Side-chain swaps in a nanobody against a viral ankyrin repeat protein

The target is an ankyrin repeat protein from Megamimivirinae, or possibly one domain of it. The site spans several helices and their loops, mixing acidic side chains with hydrophobic ones.

Target sequence: MDNNFDIIFQLVQNKFLDIDIDKDEIKLIFNEFSCEDNIELLVDKISYKWINDKFYDLYSSSKDVTIYLKYIDVNYDEGINILLACQNNDIEMLEKLLNLKPSIDLSDILASSLHKGNLDQVKMLMSYGADPSKIGPYTTAFFNHKHITLFLLEHERAQDFFGEKYACYKNEFNL

Starting nanobody: DVQLVESGGGLVQPGGSLRLSCAASESISGIRTLAWYRQGPGEQRELVAVIRNKGDTIYADSVKGRFTISRDNAKNMVYLLMSNLRPEDTAVYYCNRLNGGPWGQGTQVTVSS

Here is the predicted structure of the unmutated complex.
């Protein structure tokens, strides 16, 4: 068992050569999968869990994580890294993450960008499927930013976005 | 399914402080992301704060520097410490997993002089 762990740790480390992997972190994950006898499958499961657990920490520490994007599940932790990219106003990383085609509901992340008044983020999230109508027709406080309100009012789905408030906002902006 | 029950809301003056609590029916140590949301009258729900099981946090710009989310996995609790409260913080506050399913009843916070 201990000899197998040392081999497994080295194989995991070899996948991520630019990172000094904490052996204790790998040991904890190894113990979660202790029933798996296939070494290659075990290494893959451990590597997947470790890099997805670690990606947030690496990105938060200002490391260039672009080379690790091919190893992550963008839906991991309900898209926490997409939210972090928005929080950091990192439009380049946001685009890279969205290009991984997340399947999660982007509504909370879109709502965050709407509250910030960041039109570039709003446009990007919408172009990748985020839907303002899922945020709800009660969004008047979220749209305190006139440039975003105008952008959404001019959209073909504006009535869906604003619901009962659509006529009011349209009149306010002389549309 | 873990049930999350919010408490600790109330009436508070502007500039005041309040601590919200969220009690889980089961262990939260396996729940990787937990969050506080709020919804004002006639408003859509806003994501306020997120906490990972490792303790990392993300805050909405509207509350950054004033609110602190924390979690106590041993007690199965999530907390939101709110300080320097403003009338615009008036809302029903909800605890859930990030992008989680069904919502509890929430806890009302009213900031009024």
């Amino acid at each position: 068992m201990d000899n197998n762990f040392d081999i497994i740790f080295q194989l995991v480390q070899n996948k991520f050569l630019d990172i000094d992997i904490d052996k204790d972190e790998i040991k904890l994950i190894f113990n979660e999968f202790s029933c798996e006898d296939n070494i290659e499958l075990l290494v893959d499961k451990i590597s997947y869990k470790w890099i997805n657990d670690k990606f947030y920490d690496l990105y938060s520490s200002s490391k260039d994580v672009t080379i690790y994007l091919k190893y992550i599940d963008v839906n991991y932790d309900e898209g926490i890294n997409i939210l972090l990219a928005c929080q950091n106003n990192d439009i380049e990383m946001l685009e890279k993450l969205l290009n991984l085609k997340p399947s999660i509901d982007l509504s909370d992340i879109l709502a965050s960008s709407l509250h910030k008044g960041n039109l570039d983020q709003v446009k990007m999230l919408m172009s990748y499927g985020a839907d303002p109508s899922k945020i709800g027709p009660y969004t008047t406080a979220f749209f305190n930013h006139k440039h975003i309100t105008l952008f959404l009012l001019e959209h073909e789905r504006a009535q869906d976005f604003f619901g009962e408030k659509y006529a009011c906002y349209k009149n306010e902006f002389n549309l | 399914d873990v049930q999350l029950v919010e408490s600790g809301g109330g009436l508070v003056q502007p500039g005041g402080s309040l601590r919200l609590s969220c009690a889980a029916s089961e262990s939260i140590s396996g729940i990787r992301t937990l969050a506080w949301y709020r919804q004002g009258p006639g408003e859509q729900r806003e994501l306020v704060a997120v906490i990972r099981n490792k303790g990392d946090t993300i805050y909405a710009d509207s509350v950054k520097g004033r609110f602190t989310i924390s979690r106590d996995n041993a007690k199965n609790m999530v907390y939101l410490l709110m300080s320097n409260l403003r009338p615009e913080d008036t809302a029903v506050y909800y605890c859930n997993r990030l992008n989680g399913g069904p919502w509890g009843q929430g806890t009302q916070v009213t900031v009024s002089s």

Residues are numbered sequentially along each chain, without an antibody numbering scheme. All structures and outcomes here are computed predictions, and none has been confirmed by experiment.

The first mutant carries Arg32Ile and Thr33Tyr in CDR1. Arg32 forms salt bridges with target Asp53 and Asp77, rests against Tyr76 and lies near the like-charged Lys49, while Thr33 grazes Asp77 and Glu78. The mutant ranks far worse than the start. With no reliable pose to inspect, lost charge pairing and crowding by the tyrosine both remain possible causes.

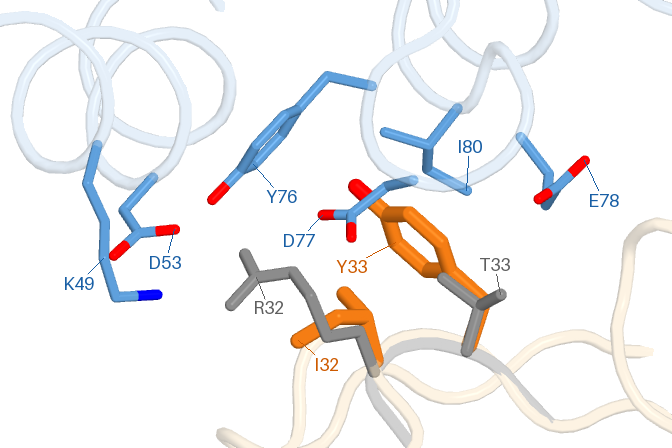
Arg32Ile and Thr33Tyr laid onto the earlier pose near target Asp53, Tyr76 and Asp77, with old side chains gray, new ones orange and target residues blue. Dashes in these pictures mark polar contacts in a single prediction; the description keeps to bonds found in a majority of the models.

The next mutant combines Arg32Met with Ile58Thr. Arg32 pairs with the two aspartates, and Ile58, in CDR2, sits against target Ile80, Leu83, Leu84 and Gln87. It scores far below the start, and its placement is uncertain. Threonine may be too small and polar for that mostly hydrophobic patch, though the two effects cannot be separated.

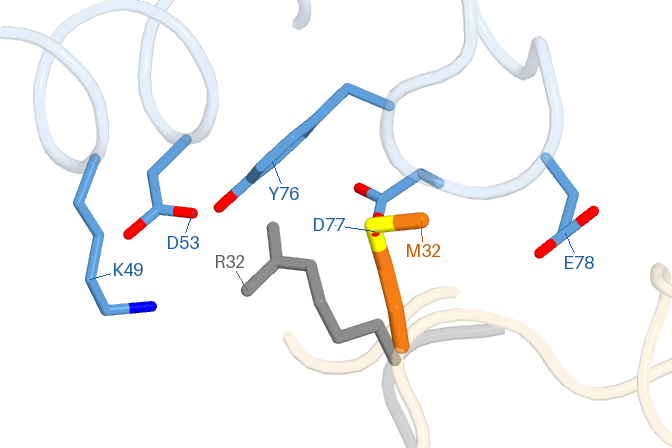
Arg32Met laid onto the earlier pose near target Asp53, Tyr76 and Asp77.

Ile58Ser changes only the residue covering target Ile80, Leu83, Leu84 and Gln87. The modelled interface deteriorates sharply, leaving no dependable pose. This swap alone is enough to do the damage, probably because a short hydroxyl side chain cannot bury the hydrophobic surface that isoleucine covers.

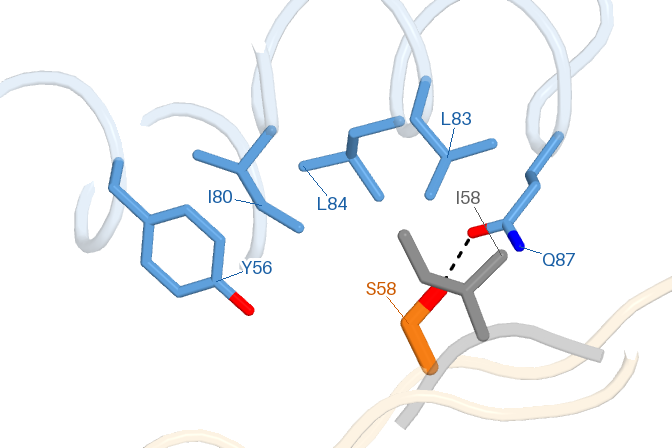
Ile58Ser beside target Ile80, Leu83, Leu84 and Gln87.

Arg52Asp reverses a charge in CDR2, where the arginine forms salt bridges with target Asp57 and Asp77 and leans on Tyr56 and Ile80. This mutant is expected to be a much weaker binder than the start, and it cannot be placed with confidence. A short, negative side chain among the target's aspartates would likely replace attraction with repulsion and give up the packing too.

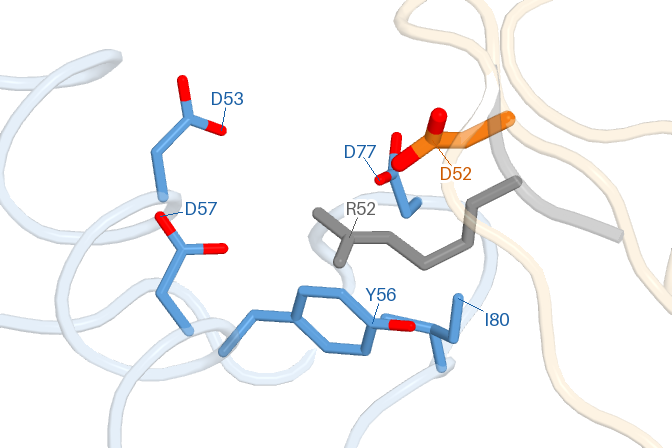
Arg52Asp among target Asp53, Tyr56, Asp57, Asp77 and Ile80.

Gly101Arg adds a side chain at a CDR3 position with no consistent target contact. The mutant ranks better than the start and becomes the best design so far. Arg101 reaches target Asp108 to form a salt bridge, so the gain plausibly comes from bringing positive charge to an acidic part of the site.

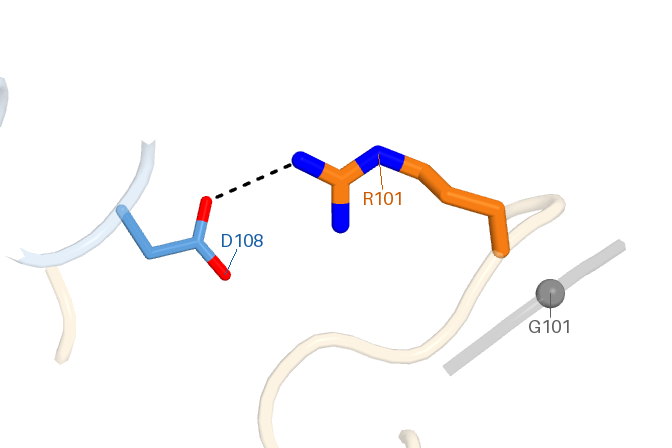
Gly101Arg with target Asp108.

On that background come Arg32His, Arg52Lys and Leu98Thr. Both arginines now pair with target Asp53 and Asp77, Arg32 also hydrogen-bonds to Tyr76, and Arg52 lies against Tyr56. Leu98, in CDR3, touches Glu78. The combination scores far below the best design so far and yields no trustworthy pose. Weaker pairing with the aspartates is a reasonable guess, but no one swap can be blamed.

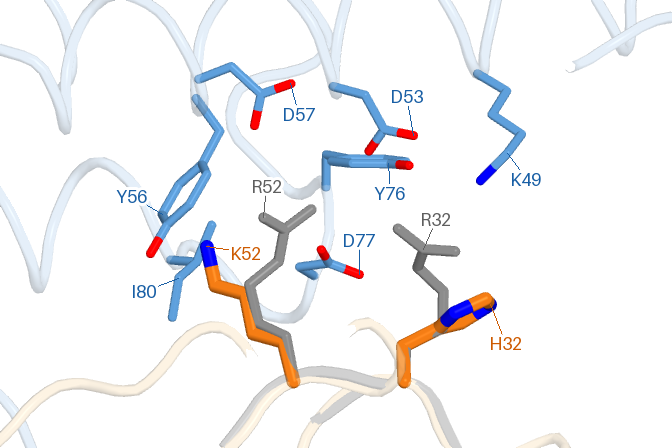
Arg32His and Arg52Lys laid onto the earlier pose near target Asp53, Tyr56, Tyr76 and Asp77.

Thr33Val and Leu98Phe replace binder residues resting on target Asp77 and Glu78, respectively. The modelled interface improves, and both swaps join Arg101 in the best design so far. Val33 keeps the Asp77 contact, while Phe98 keeps Glu78 and extends to Leu83 and Ile109. The binder's framework Gln44 also meets target Phe142. The ring's reach onto hydrophobic surface may explain the gain, although neither swap is tested alone.

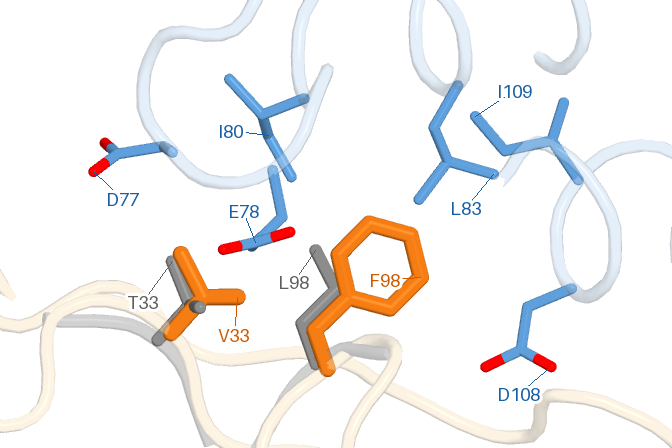
Leu98Phe and Thr33Val near target Asp77, Glu78, Leu83 and Ile109.

Lys54Leu removes the charge from a CDR2 residue that forms a salt bridge with target Asp57. The mutant ranks about level with the best design so far and is not kept. Leu54 settles against target Asp53, and the binder's Arg52 gains contacts with Ile80 and the Asp53 backbone. Either the salt bridge contributes little or the new contacts make up for it.

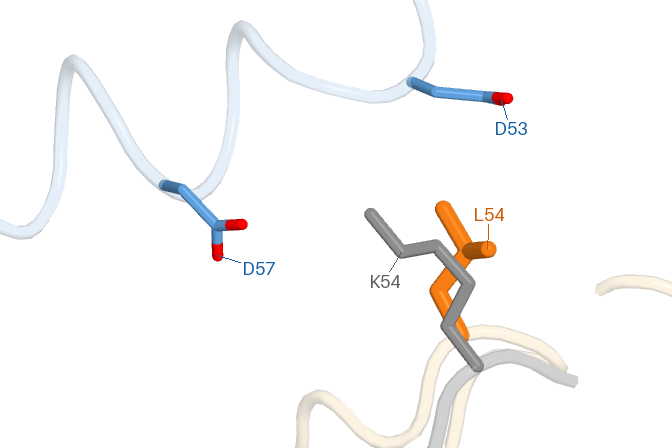
Lys54Leu beside target Asp53 and Asp57.

Asn99Gly strips a side chain from CDR3. The asparagine hydrogen-bonds to the backbones of target Glu78 and Asp105, and its own backbone bonds to Asp108. The ranking is essentially unchanged, so Asn99 stays. Gly99 only brushes Asp108, and binder Gln44 loses Phe142. The contacts do not explain why these losses cost so little.

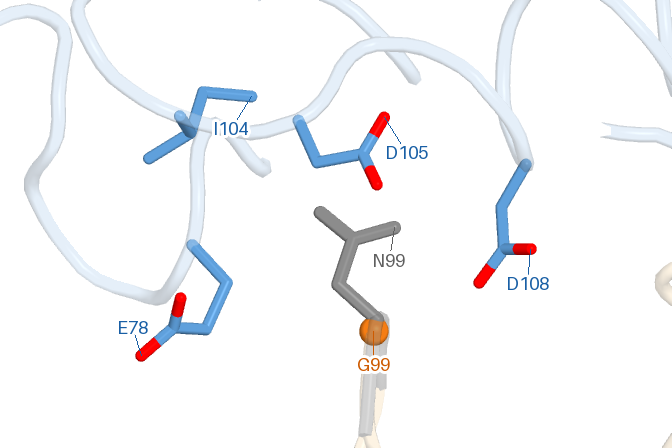
Asn99Gly near target Glu78, Asp105 and Asp108.

Another mutant carries Val33Pro, Arg52Lys and Tyr59Phe. Val33 touches target Asp77, and Arg52 pairs with Asp53, Asp57 and Asp77 while lying on Tyr56. Tyr59, in CDR2, hydrogen-bonds through its backbone to Gln87. The mutant ranks worse than the best design so far. Pro33 still touches Asp77, but Lys52 merely rests on Ile80, Phe59 hardly reaches Gln87, and binder Arg32 leaves Tyr76. The missing salt bridges are the likeliest cause, since lysine lacks arginine's broad, branched tip, though proline could also distort CDR1.

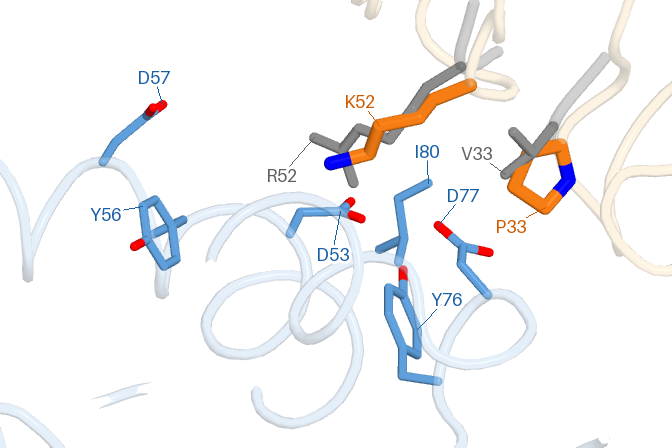
Arg52Lys and Val33Pro near target Asp53, Tyr56, Asp57, Asp77 and Ile80.

Arg32Tyr, Val50Tyr and Asp56Tyr introduce aromatic rings into CDR1 and CDR2. Arg32 engages target Tyr76 and Asp77, and Val50 touches Leu83. The binder's Asp56 lies against the target's Tyr56, near the like-charged Asp57. The modelled interface deteriorates badly, and no convincing pose emerges. Crowding is plausible, especially where a ring replaces the compact valine, but the swaps are not isolated.

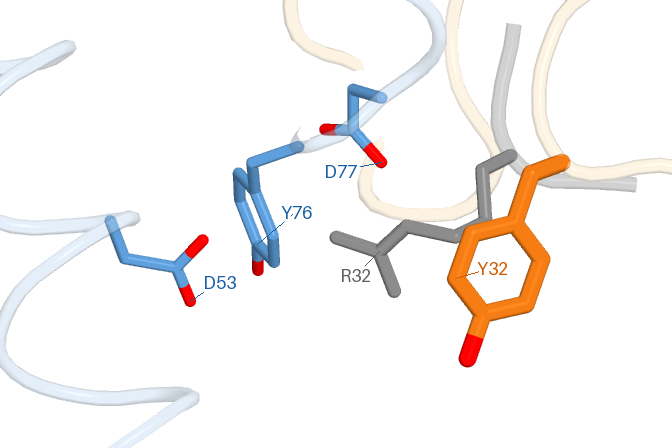
Arg32Tyr near target Asp53, Tyr76 and Asp77.

Tyr59Phe now appears alone, removing the hydroxyl from the residue whose backbone bonds to target Gln87. It scores about the same as the best design so far and is set aside. Phe59 only skims Gln87, and in the binder's framework Arg45 gains target Ile135 while Gln44 loses Phe142. The hydroxyl seems dispensable, which points to Arg52Lys or Val33Pro as the trouble in the earlier combination.

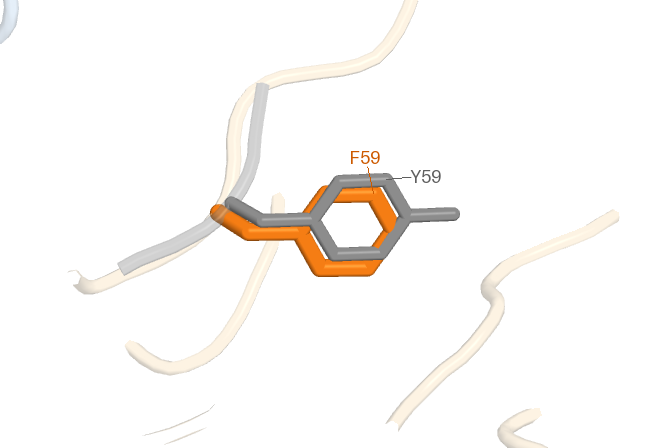
Tyr59Phe, with no target residue close enough to be drawn.

Arg32Ile, Tyr59Glu and Phe98Tyr come next. Arg32 contacts target Tyr76 and Asp77, the Tyr59 backbone bonds to Gln87, and Phe98 covers Glu78, Leu83 and Ile109. This mutant is predicted to be a much weaker binder than the best design so far. Ile32 retains only packing on Asp77, Glu59 scarcely meets Gln87, and Tyr98 loses Ile109. These losses, or the added negative charge facing an acidic target, could each contribute.

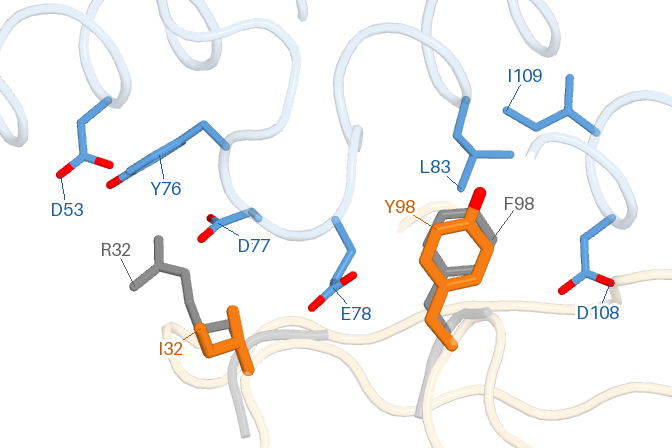
Phe98Tyr and Arg32Ile near target Tyr76, Asp77, Glu78, Leu83 and Ile109.

Lys54Arg, Ile58Gly and Arg101Asn are made together. Lys54 pairs with target Asp57, and Ile58 covers Ile80, Leu83, Leu84 and Gln87. Arg101, in this pose, only grazes Asp105, Ser107 and Lys134. The mutant ranks far worse than the best design so far. Neither Arg54 nor Asn101 holds a steady contact, and Gly58 just brushes Gln87. Given the Ile58Ser result, uncovering the hydrophobic patch is probably a major cause, though the other swaps may add to it.

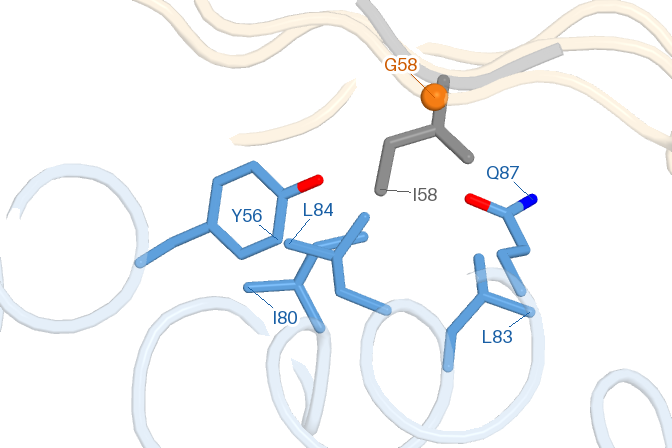
Ile58Gly beside target Ile80, Leu83, Leu84 and Gln87.

Arg32Ala, Asp56Gln and Asn99Gln span the three CDRs. Arg32 engages target Tyr76 and Asp77 near Lys49, and binder Asp56 sits on target Tyr56 beside Asp57. Asn99 hydrogen-bonds to Glu78, Asp105 and Asp108. The mutant scores above the best design so far and replaces it, with all three swaps carried forward.

Ala32 is almost clear of Asp77, while Gln56 keeps the Tyr56 contact and hydrogen-bonds to Asp57. Gln99 retains its hydrogen bonds and adds packing on Asp108, and the binder's framework Asp61 now bonds to target Gln87. Relief of like-charge repulsion at binder positions 32 and 56 may help, but the credit cannot be divided. Arg32 is dispensable in this setting, so the earlier losses involving it may reflect bulkier replacements or the accompanying swaps.

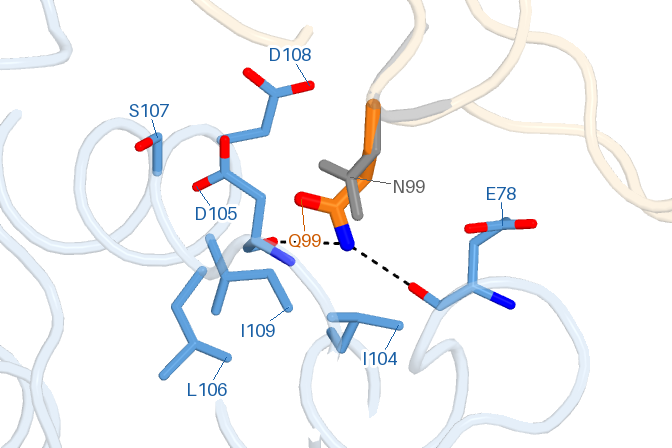
Asn99Gln near target Glu78, Asp105 and Asp108.

Thr57Gln lengthens a CDR2 residue that makes only glancing contact with target Tyr56. The modelled interface holds steady, and the swap is not adopted. Gln57 touches Tyr56 just as lightly, suggesting that the extra length finds no partner.

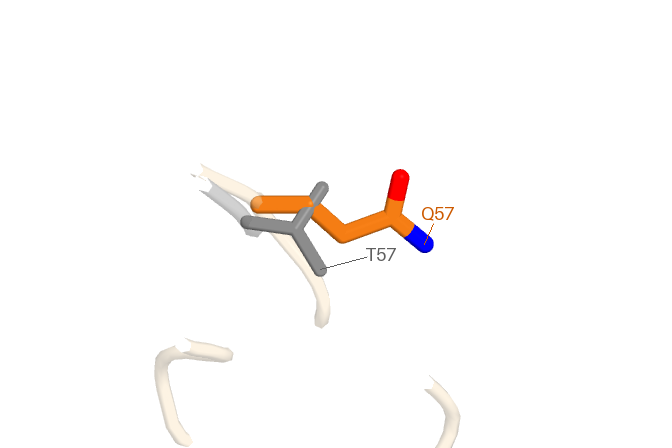
Thr57Gln, with no target residue close enough to be drawn.

The best design overall carries Arg32Ala, Thr33Val, Asp56Gln, Leu98Phe, Asn99Gln and Gly101Arg. It ranks far better than the start, and its interface is predicted with confidence.

Final nanobody: DVQLVESGGGLVQPGGSLRLSCAASESISGIAVLAWYRQGPGEQRELVAVIRNKGQTIYADSVKGRFTISRDNAKNMVYLLMSNLRPEDTAVYYCNRFQGRPWGQGTQVTVSS

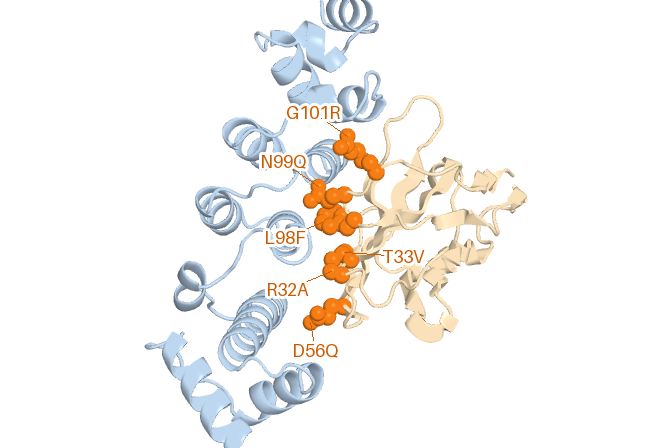
The final complex, with the target pale blue, the binder pale orange and side chains that differ from the start as orange spheres.

Against this target, the predictions favor hydrophobic cover for the patch formed by Ile80, Leu83 and Leu84, together with positive charge at the cluster of Asp53, Asp57 and Asp77. The binder's Ile58 and Arg52 supply these and have the clearest support from single swaps. Binder Leu47, Val50 and Phe98 also cover target Leu83, while framework Tyr37, Glu43, Gln44 and Glu46 extend the interface to target Asp108, Thr140, Phe142 and His115, respectively.

Arginine is favored over glycine at binder position 101, although its salt bridge does not persist in later poses. With support only from combinations, the predictions also favor alanine at 32, valine at 33, phenylalanine at 98 and neutral, hydrogen-bonding glutamines at 56 and 99. Positions 54, 57, 59 and 99 each tolerate the single swap tried. The changes to avoid are small or polar residues at 58 and negative charge at 52, while lysine at 52, bulky replacements at 32 and several large rings added at once call for caution.